# Editing a nanobody against a Desulfobacterales RelE toxin

A phenylalanine on a beta strand stands out in this site on RelE, an addiction module toxin from Desulfobacterales. It forms a hydrophobic patch with leucine and valine side chains, on a surface otherwise rich in lysines. Every structure and outcome here is computed rather than measured, with each effect found by comparing how favorable the predicted interfaces look.

Target sequence: MTWTIKFIPKIKKELRRLDKKDAKALLDFLEKEVLPLENPRTLAIPLKKNLKEFWKFRVGDFRIIADIQDYELMILVVRVANRKNVYTKFQKPQKQTKLISFADLNKNH

Starting nanobody: QLQLVESGGGLVQAGGSMRLSCAASRNIEDLGMGWHRQAPGKQRELVAKIIYSYIRYADSVKGRFTISRDNTKNTVYLQMNSLKVEDTAVYYCAALDFEVDESYWGQGTQVTVSS

Numbering is sequential along each chain, with no antibody scheme applied. At the start, binder Ile51, Leu96 and Phe98 all rest against that phenylalanine, target Phe54, while binder Lys49 forms a salt bridge with target Asp67.

1. Y54L in CDR2 and D101K in CDR3 together decrease predicted affinity. Binder Tyr54 hydrogen bonds to target Gln69 and lies against Met74 and Leu76, while binder Asp101 only grazes target Leu47 and Arg79. The candidate has no reliable pose. Losing the tyrosine and placing a positive charge near an arginine are both plausible costs, but the pair cannot separate them.

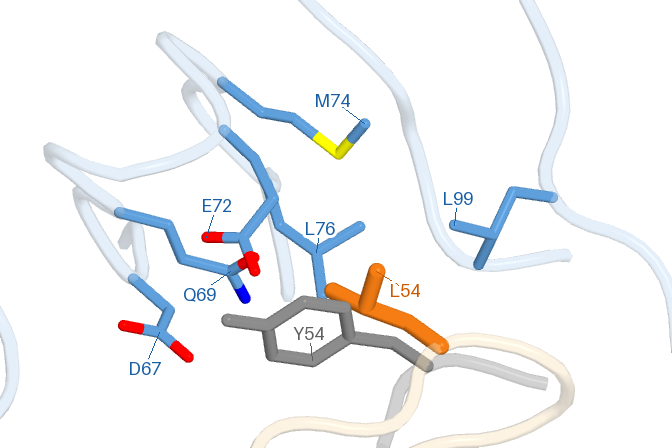
Y54L near target Gln69, Met74 and Leu76, with the old side chain gray, the new one orange and target residues blue. Here and below, any dashes link polar atoms that lie close in one sampled model; the text counts only contacts that most of the models share.

2. I51V in CDR2 leaves predicted binding about unchanged. Binder Ile51 touches target Phe54 and Leu76, and the smaller valine touches Phe54 and Val78 in a shifted pose. CDR3 also picks up contacts with target Leu47, Lys56 and Arg63, without any net benefit. The starting sequence remains the best design so far.

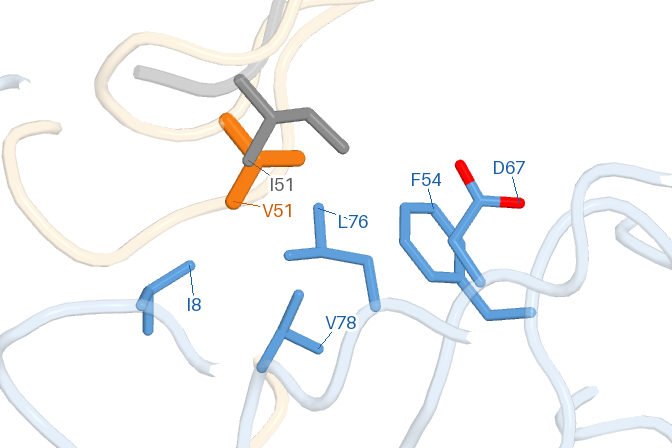
I51V among target Phe54, Leu76 and Val78.

3. With F98Y in CDR3, computed binding goes down. Binder Phe98 sets its ring against target Phe54 and Val78 and makes a backbone hydrogen bond to Arg79. Tyrosine adds only a hydroxyl, which may lack room or a polar partner there. That is an inference, since the model cannot place this candidate with confidence.

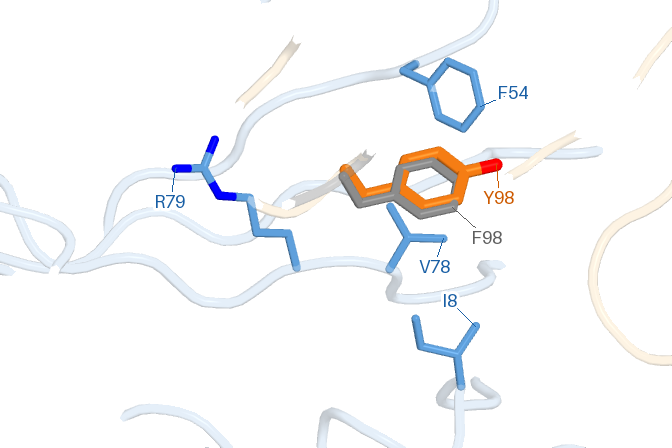
F98Y laid onto the earlier pose, beside target Phe54, Val78 and Arg79.

4. Y54L alone is expected to give a weaker binder, so this edit is costly even without D101K. Leucine remains hydrophobic, but it has neither the flat ring that meets target Met74 and Leu76 nor a hydroxyl to offer Gln69. No dependable pose emerges to show which loss matters more.

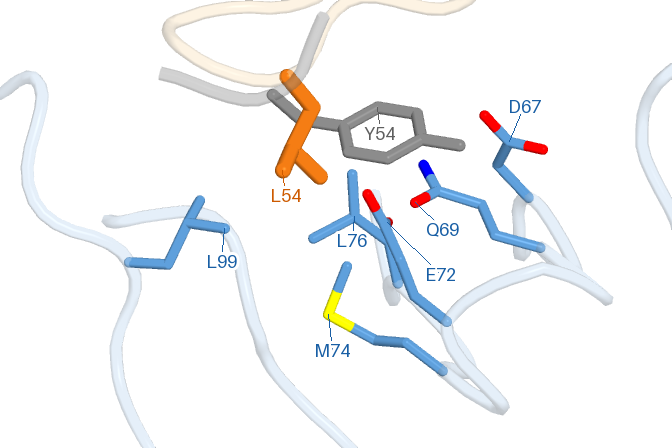
Y54L with target Asp67, Gln69, Met74 and Leu76.

5. A candidate carrying F98Q and E99K in CDR3 is less likely to bind, by the model. Binder Glu99 sits near the like-charged target Glu14, which a lysine could complement. Glutamine, however, takes the aromatic ring away from target Phe54 and Val78, and the lysine enters a largely basic site. The pose is uncertain, and either edit could be responsible.

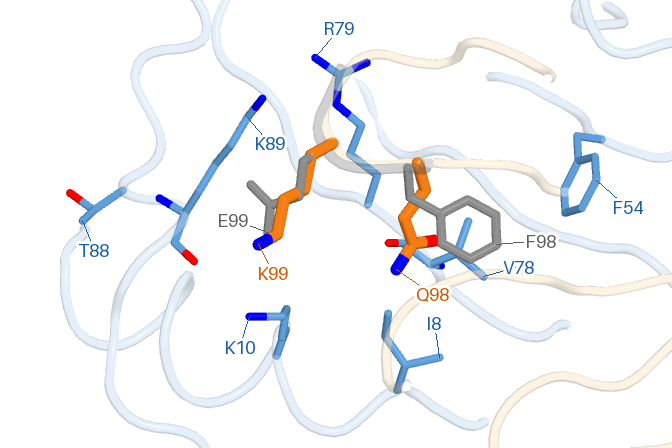
F98Q and E99K overlaid on the earlier pose, near target Lys10, Phe54, Val78 and Arg79.

6. Predicted binding is reduced by D30W in CDR1 together with Y52L in CDR2. Binder Asp30 lies against target Lys10, and binder Tyr52 covers target Ile8 and Pro9. The pair removes an acid beside a lysine and a ring beside a proline, both generally favorable pairings. With no trustworthy new pose, neither can be singled out.

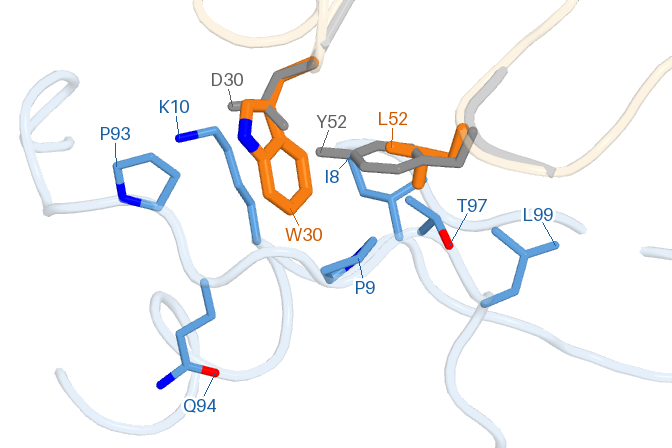
D30W and Y52L placed on the earlier pose, by target Ile8, Pro9 and Lys10.

7. I51F lowers predicted affinity. Binder Ile51 fits against target Phe54 and Leu76, and the phenylalanine version finds no convincing placement. Since the smaller valine is tolerated, the likely problem is bulk: a hydrophobic spot can still be too tight for a ring.

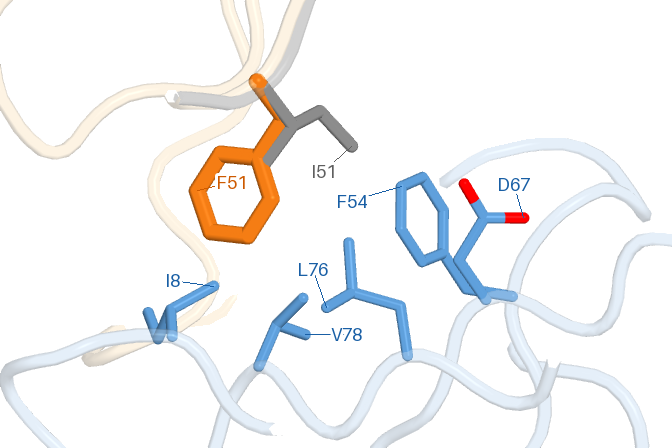
I51F superimposed on the earlier pose, with target Phe54, Leu76 and Val78.

8. S53R in CDR2 increases predicted affinity. The serine only brushes target Thr97, Lys98 and Leu99, and the arginine makes similarly faint contact with Asn108 and His109 at the target's C-terminus. The pose shifts, and binder Tyr54 loses its hydrogen bond to target Gln69. These contacts do not explain the gain. S53R is carried forward in the best design so far.

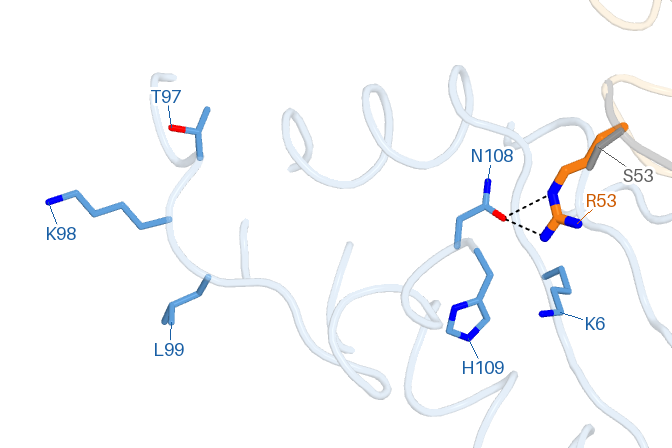
S53R with target Thr97, Lys98, Leu99, Asn108 and His109.

9. With Y54G, computed binding goes down sharply. In the current pose, binder Tyr54 lies across target Lys6, Met74 and Leu76. Glycine removes the whole side chain and may also loosen CDR2, and the model no longer settles on a pose. Because the hydrogen bond to target Gln69 is already gone, the tyrosine's value probably lies in packing or loop shape.

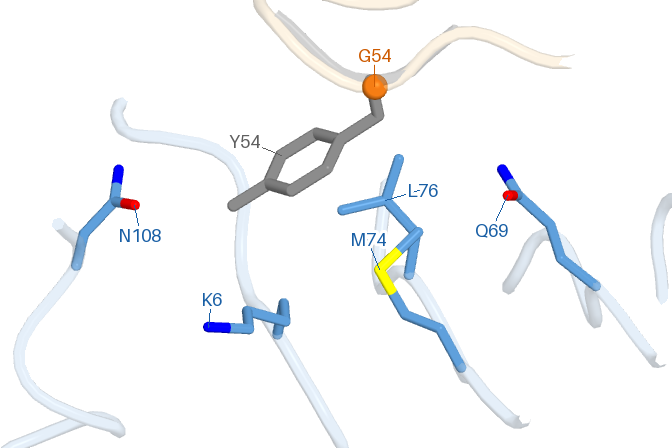
Y54G set onto the earlier pose, near target Lys6, Met74 and Leu76.

10. V100T and D101E, both in CDR3, improve predicted binding. Neither residue at binder position 100 holds a steady contact. Binder Asp101 only skims target Leu47, Asn50 and Arg79, whereas glutamate forms salt bridges with target Lys56 and Arg79, rests on Leu47 and Ile65, and makes a backbone hydrogen bond to Lys48. Elsewhere, binder Arg56 gains a salt bridge with target Glu72. The reach of one extra methylene is the likeliest explanation, although D101E is not tested alone. Both edits are kept.

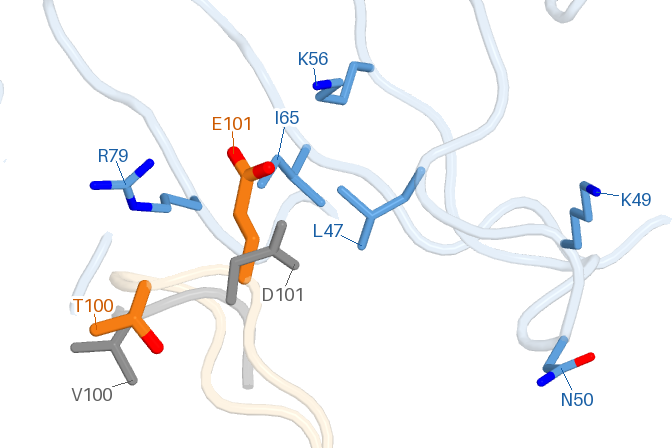
D101E and V100T with target Leu47, Lys56, Ile65 and Arg79.

11. R56N in CDR2 is expected to make a stronger binder. The arginine leans on target Tyr71 and pairs with Glu72, while the asparagine touches target Gln69 and hydrogen bonds to it. Binder Trp105 gains contact with target Asn50, though binder Lys49 loses a salt bridge to target Glu53 and binder Phe98 stops packing against target Arg79. A compact amide may simply fit better than a long, flexible cation, even at the price of salt bridges. R56N joins the best design so far.

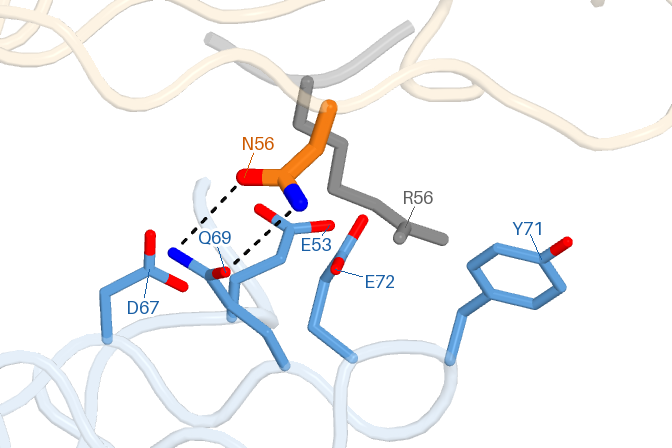
R56N beside target Gln69, Tyr71 and Glu72.

12. Combining I51V with Y54V leaves predicted affinity about level. Binder Val51 keeps target Phe54 and Leu76 but loses Asp67, and binder Val54 keeps target Met74 and Leu76 while trading Lys6 for Leu99. Binder Tyr52 gains contacts with target Gln96 and Thr97, and binder Lys49 with target Phe54. CDR3 loses its backbone hydrogen bonds to target Arg79 but escapes the like charge of Glu14. These changes may cancel, and neither edit is kept.

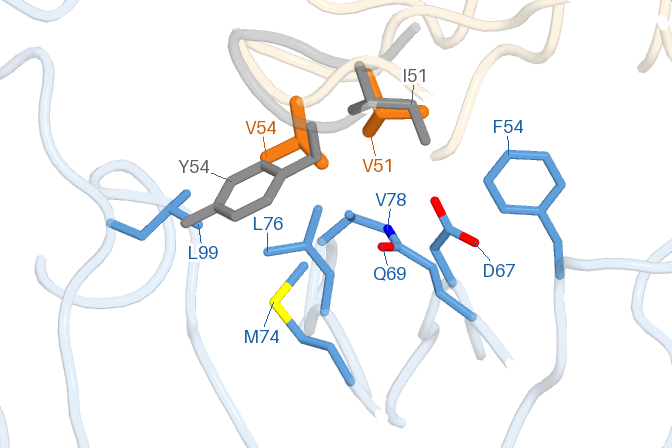
I51V and Y54V among target Phe54, Met74, Leu76 and Leu99.

13. Computed binding goes down with L96M and E99D in CDR3. Binder Leu96 touches target Leu47, Leu51 and Phe54, and methionine misses Leu47. Binder Asp99 retains the salt bridge to target Lys10 and the backbone hydrogen bond to Arg79, but no longer packs against Lys10 or sits close to Glu14. Binder Trp105 also loses target Asn50. Thinner packing seems the likely cost, though this pair alone cannot assign it to one edit.

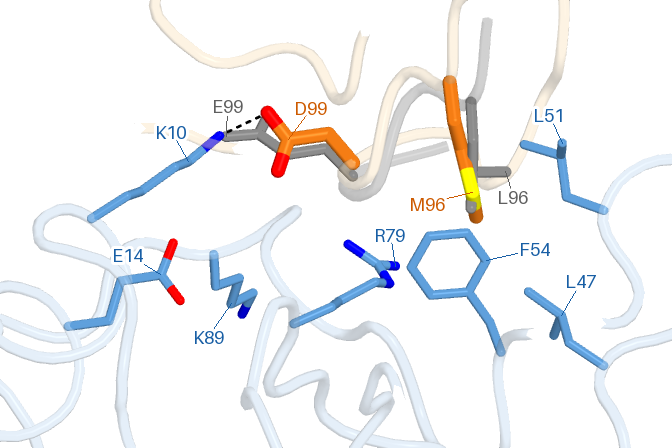
L96M and E99D with target Lys10, Glu14, Leu47, Leu51 and Phe54.

14. E99D on its own leaves predicted binding essentially unchanged. Either acid forms the salt bridge with target Lys10 and the backbone hydrogen bond to Arg79, and either sits near Glu14. Glutamate's additional packing against that lysine appears to matter little, which points toward L96M in the previous candidate. Binder Glu99 stays.

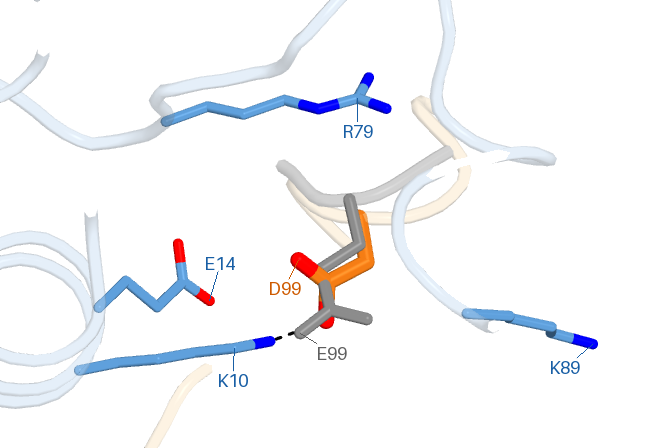
E99D near target Lys10, Glu14 and Arg79.

15. Y54I makes the nanobody less likely to bind, by the model. Isoleucine holds target Met74 and Leu76 and exchanges Lys6 for Leu99. The pose shifts, with binder Asn56 gaining a hydrogen bond to target Glu72. Valine touches the same residues without a penalty when paired with I51V, so these contacts alone do not explain the drop.

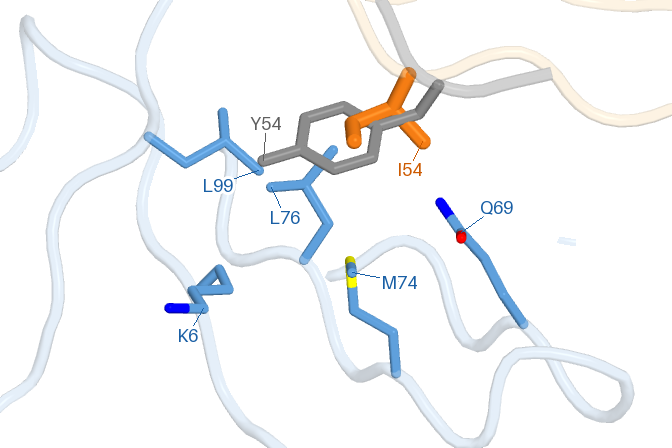
Y54I with target Lys6, Met74, Leu76 and Leu99.

16. I51V, now on the updated design, makes no clear difference to computed binding. Valine retains target Phe54 and Leu76 and gives up Asp67. Binder Lys49 gains packing against target Phe54, and binder Phe98 against target Arg79, while binder Glu101 loses its salt bridge to that arginine. Neighbors seem able to make up for the missing methyl group, and the isoleucine stays.

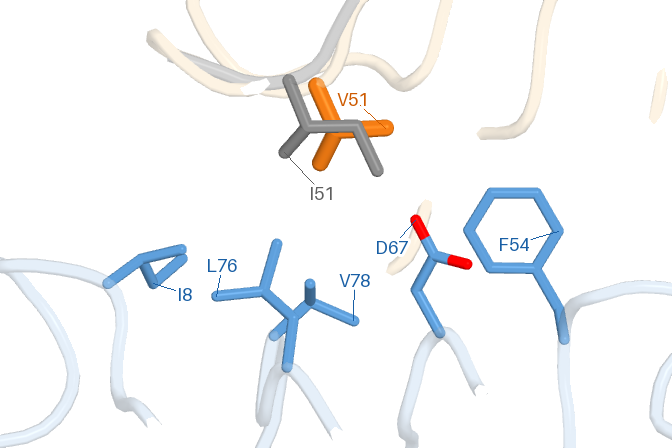
I51V beside target Phe54, Asp67 and Leu76.

17. Predicted affinity decreases with Y54T. Threonine hydrogen bonds to target Gln69 and touches Met74, but lacks the tyrosine's contacts with target Lys6 and Leu76. New contacts from binder Arg53 to target Lys98 and from binder Ser103 to target Leu51 do not compensate. This suggests that a hydrogen bond here is a poor substitute for broad packing.

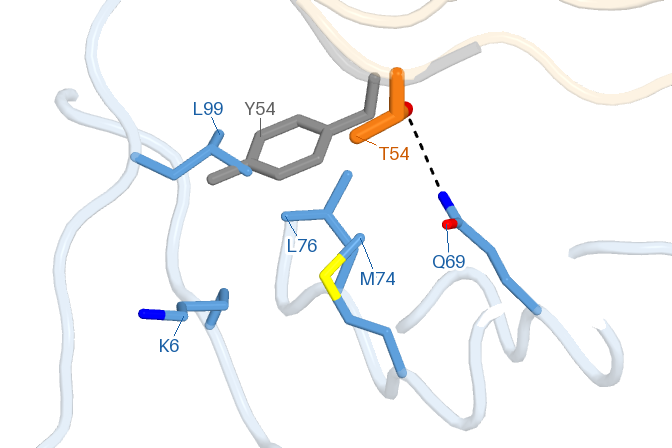
Y54T near target Lys6, Gln69, Met74 and Leu76.

18. L96M alone reduces predicted binding. As in the pair with E99D, methionine keeps target Leu51 and Phe54 but loses Leu47, and binder Trp105 parts from target Asn50. Branched leucine probably fills this hydrophobic corner better than a linear side chain, so binder Leu96 is retained.

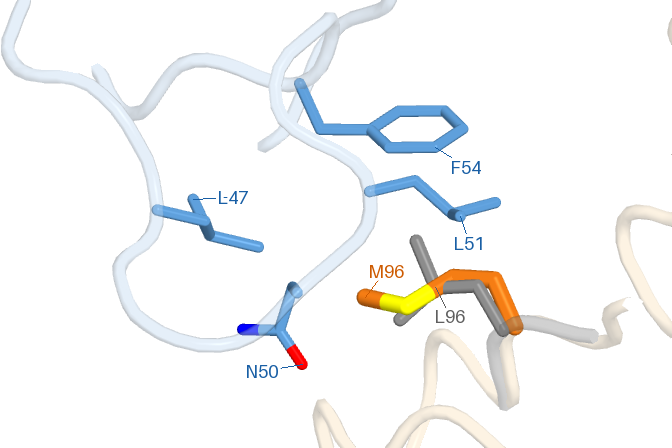
L96M among target Leu47, Asn50, Leu51 and Phe54.

The best design overall is candidate 11, which carries S53R, R56N, V100T and D101E. It has a confidently modelled interface and is expected to be a far stronger binder than the start.

Final sequence: QLQLVESGGGLVQAGGSMRLSCAASRNIEDLGMGWHRQAPGKQRELVAKIIYRYINYADSVKGRFTISRDNTKNTVYLQMNSLKVEDTAVYYCAALDFETEESYWGQGTQVTVSS

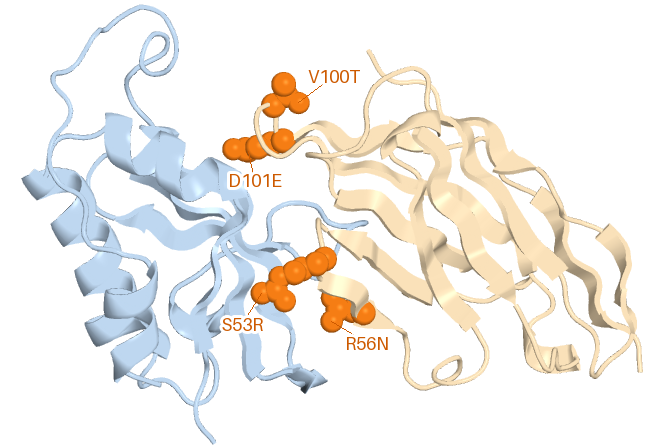
The whole final complex, with the target pale blue, the binder pale orange and side chains that differ from the start as orange spheres.

For this target, the predictions favor a closely fitted hydrophobic center around its Phe54. On the binder, that means isoleucine or valine at 51, leucine at 96 and phenylalanine at 98. Binder Tyr54 extends the packing to target Lys6, Met74 and Leu76, and binder Tyr52 covers target Ile8 and Pro9. From the binder's framework, Leu46 meets target Glu53, and Trp105 meets target Asn50 and Leu51, though neither is edited.

Around that center, the predictions favor polar side chains of suitable length. Glutamate at binder 101, introduced alongside Thr100, reaches target Arg79. Either acid at binder 99 pairs with target Lys10, asparagine at binder 56 suits target Gln69, and binder Lys49 keeps its salt bridge to target Asp67. Arginine is preferred to serine at binder 53 for no evident structural reason.

By the same predictions, the binder edits to avoid are phenylalanine at 51, methionine at 96, tyrosine at 98, and leucine, isoleucine, threonine or especially glycine at 54. Valine at 54 breaks even, but is seen only with I51V. Lysine at 99 or 101, glutamine at 98, tryptophan at 30 and leucine at 52 appear only in pairs that reduce predicted binding, so each is suspect without being individually ruled out.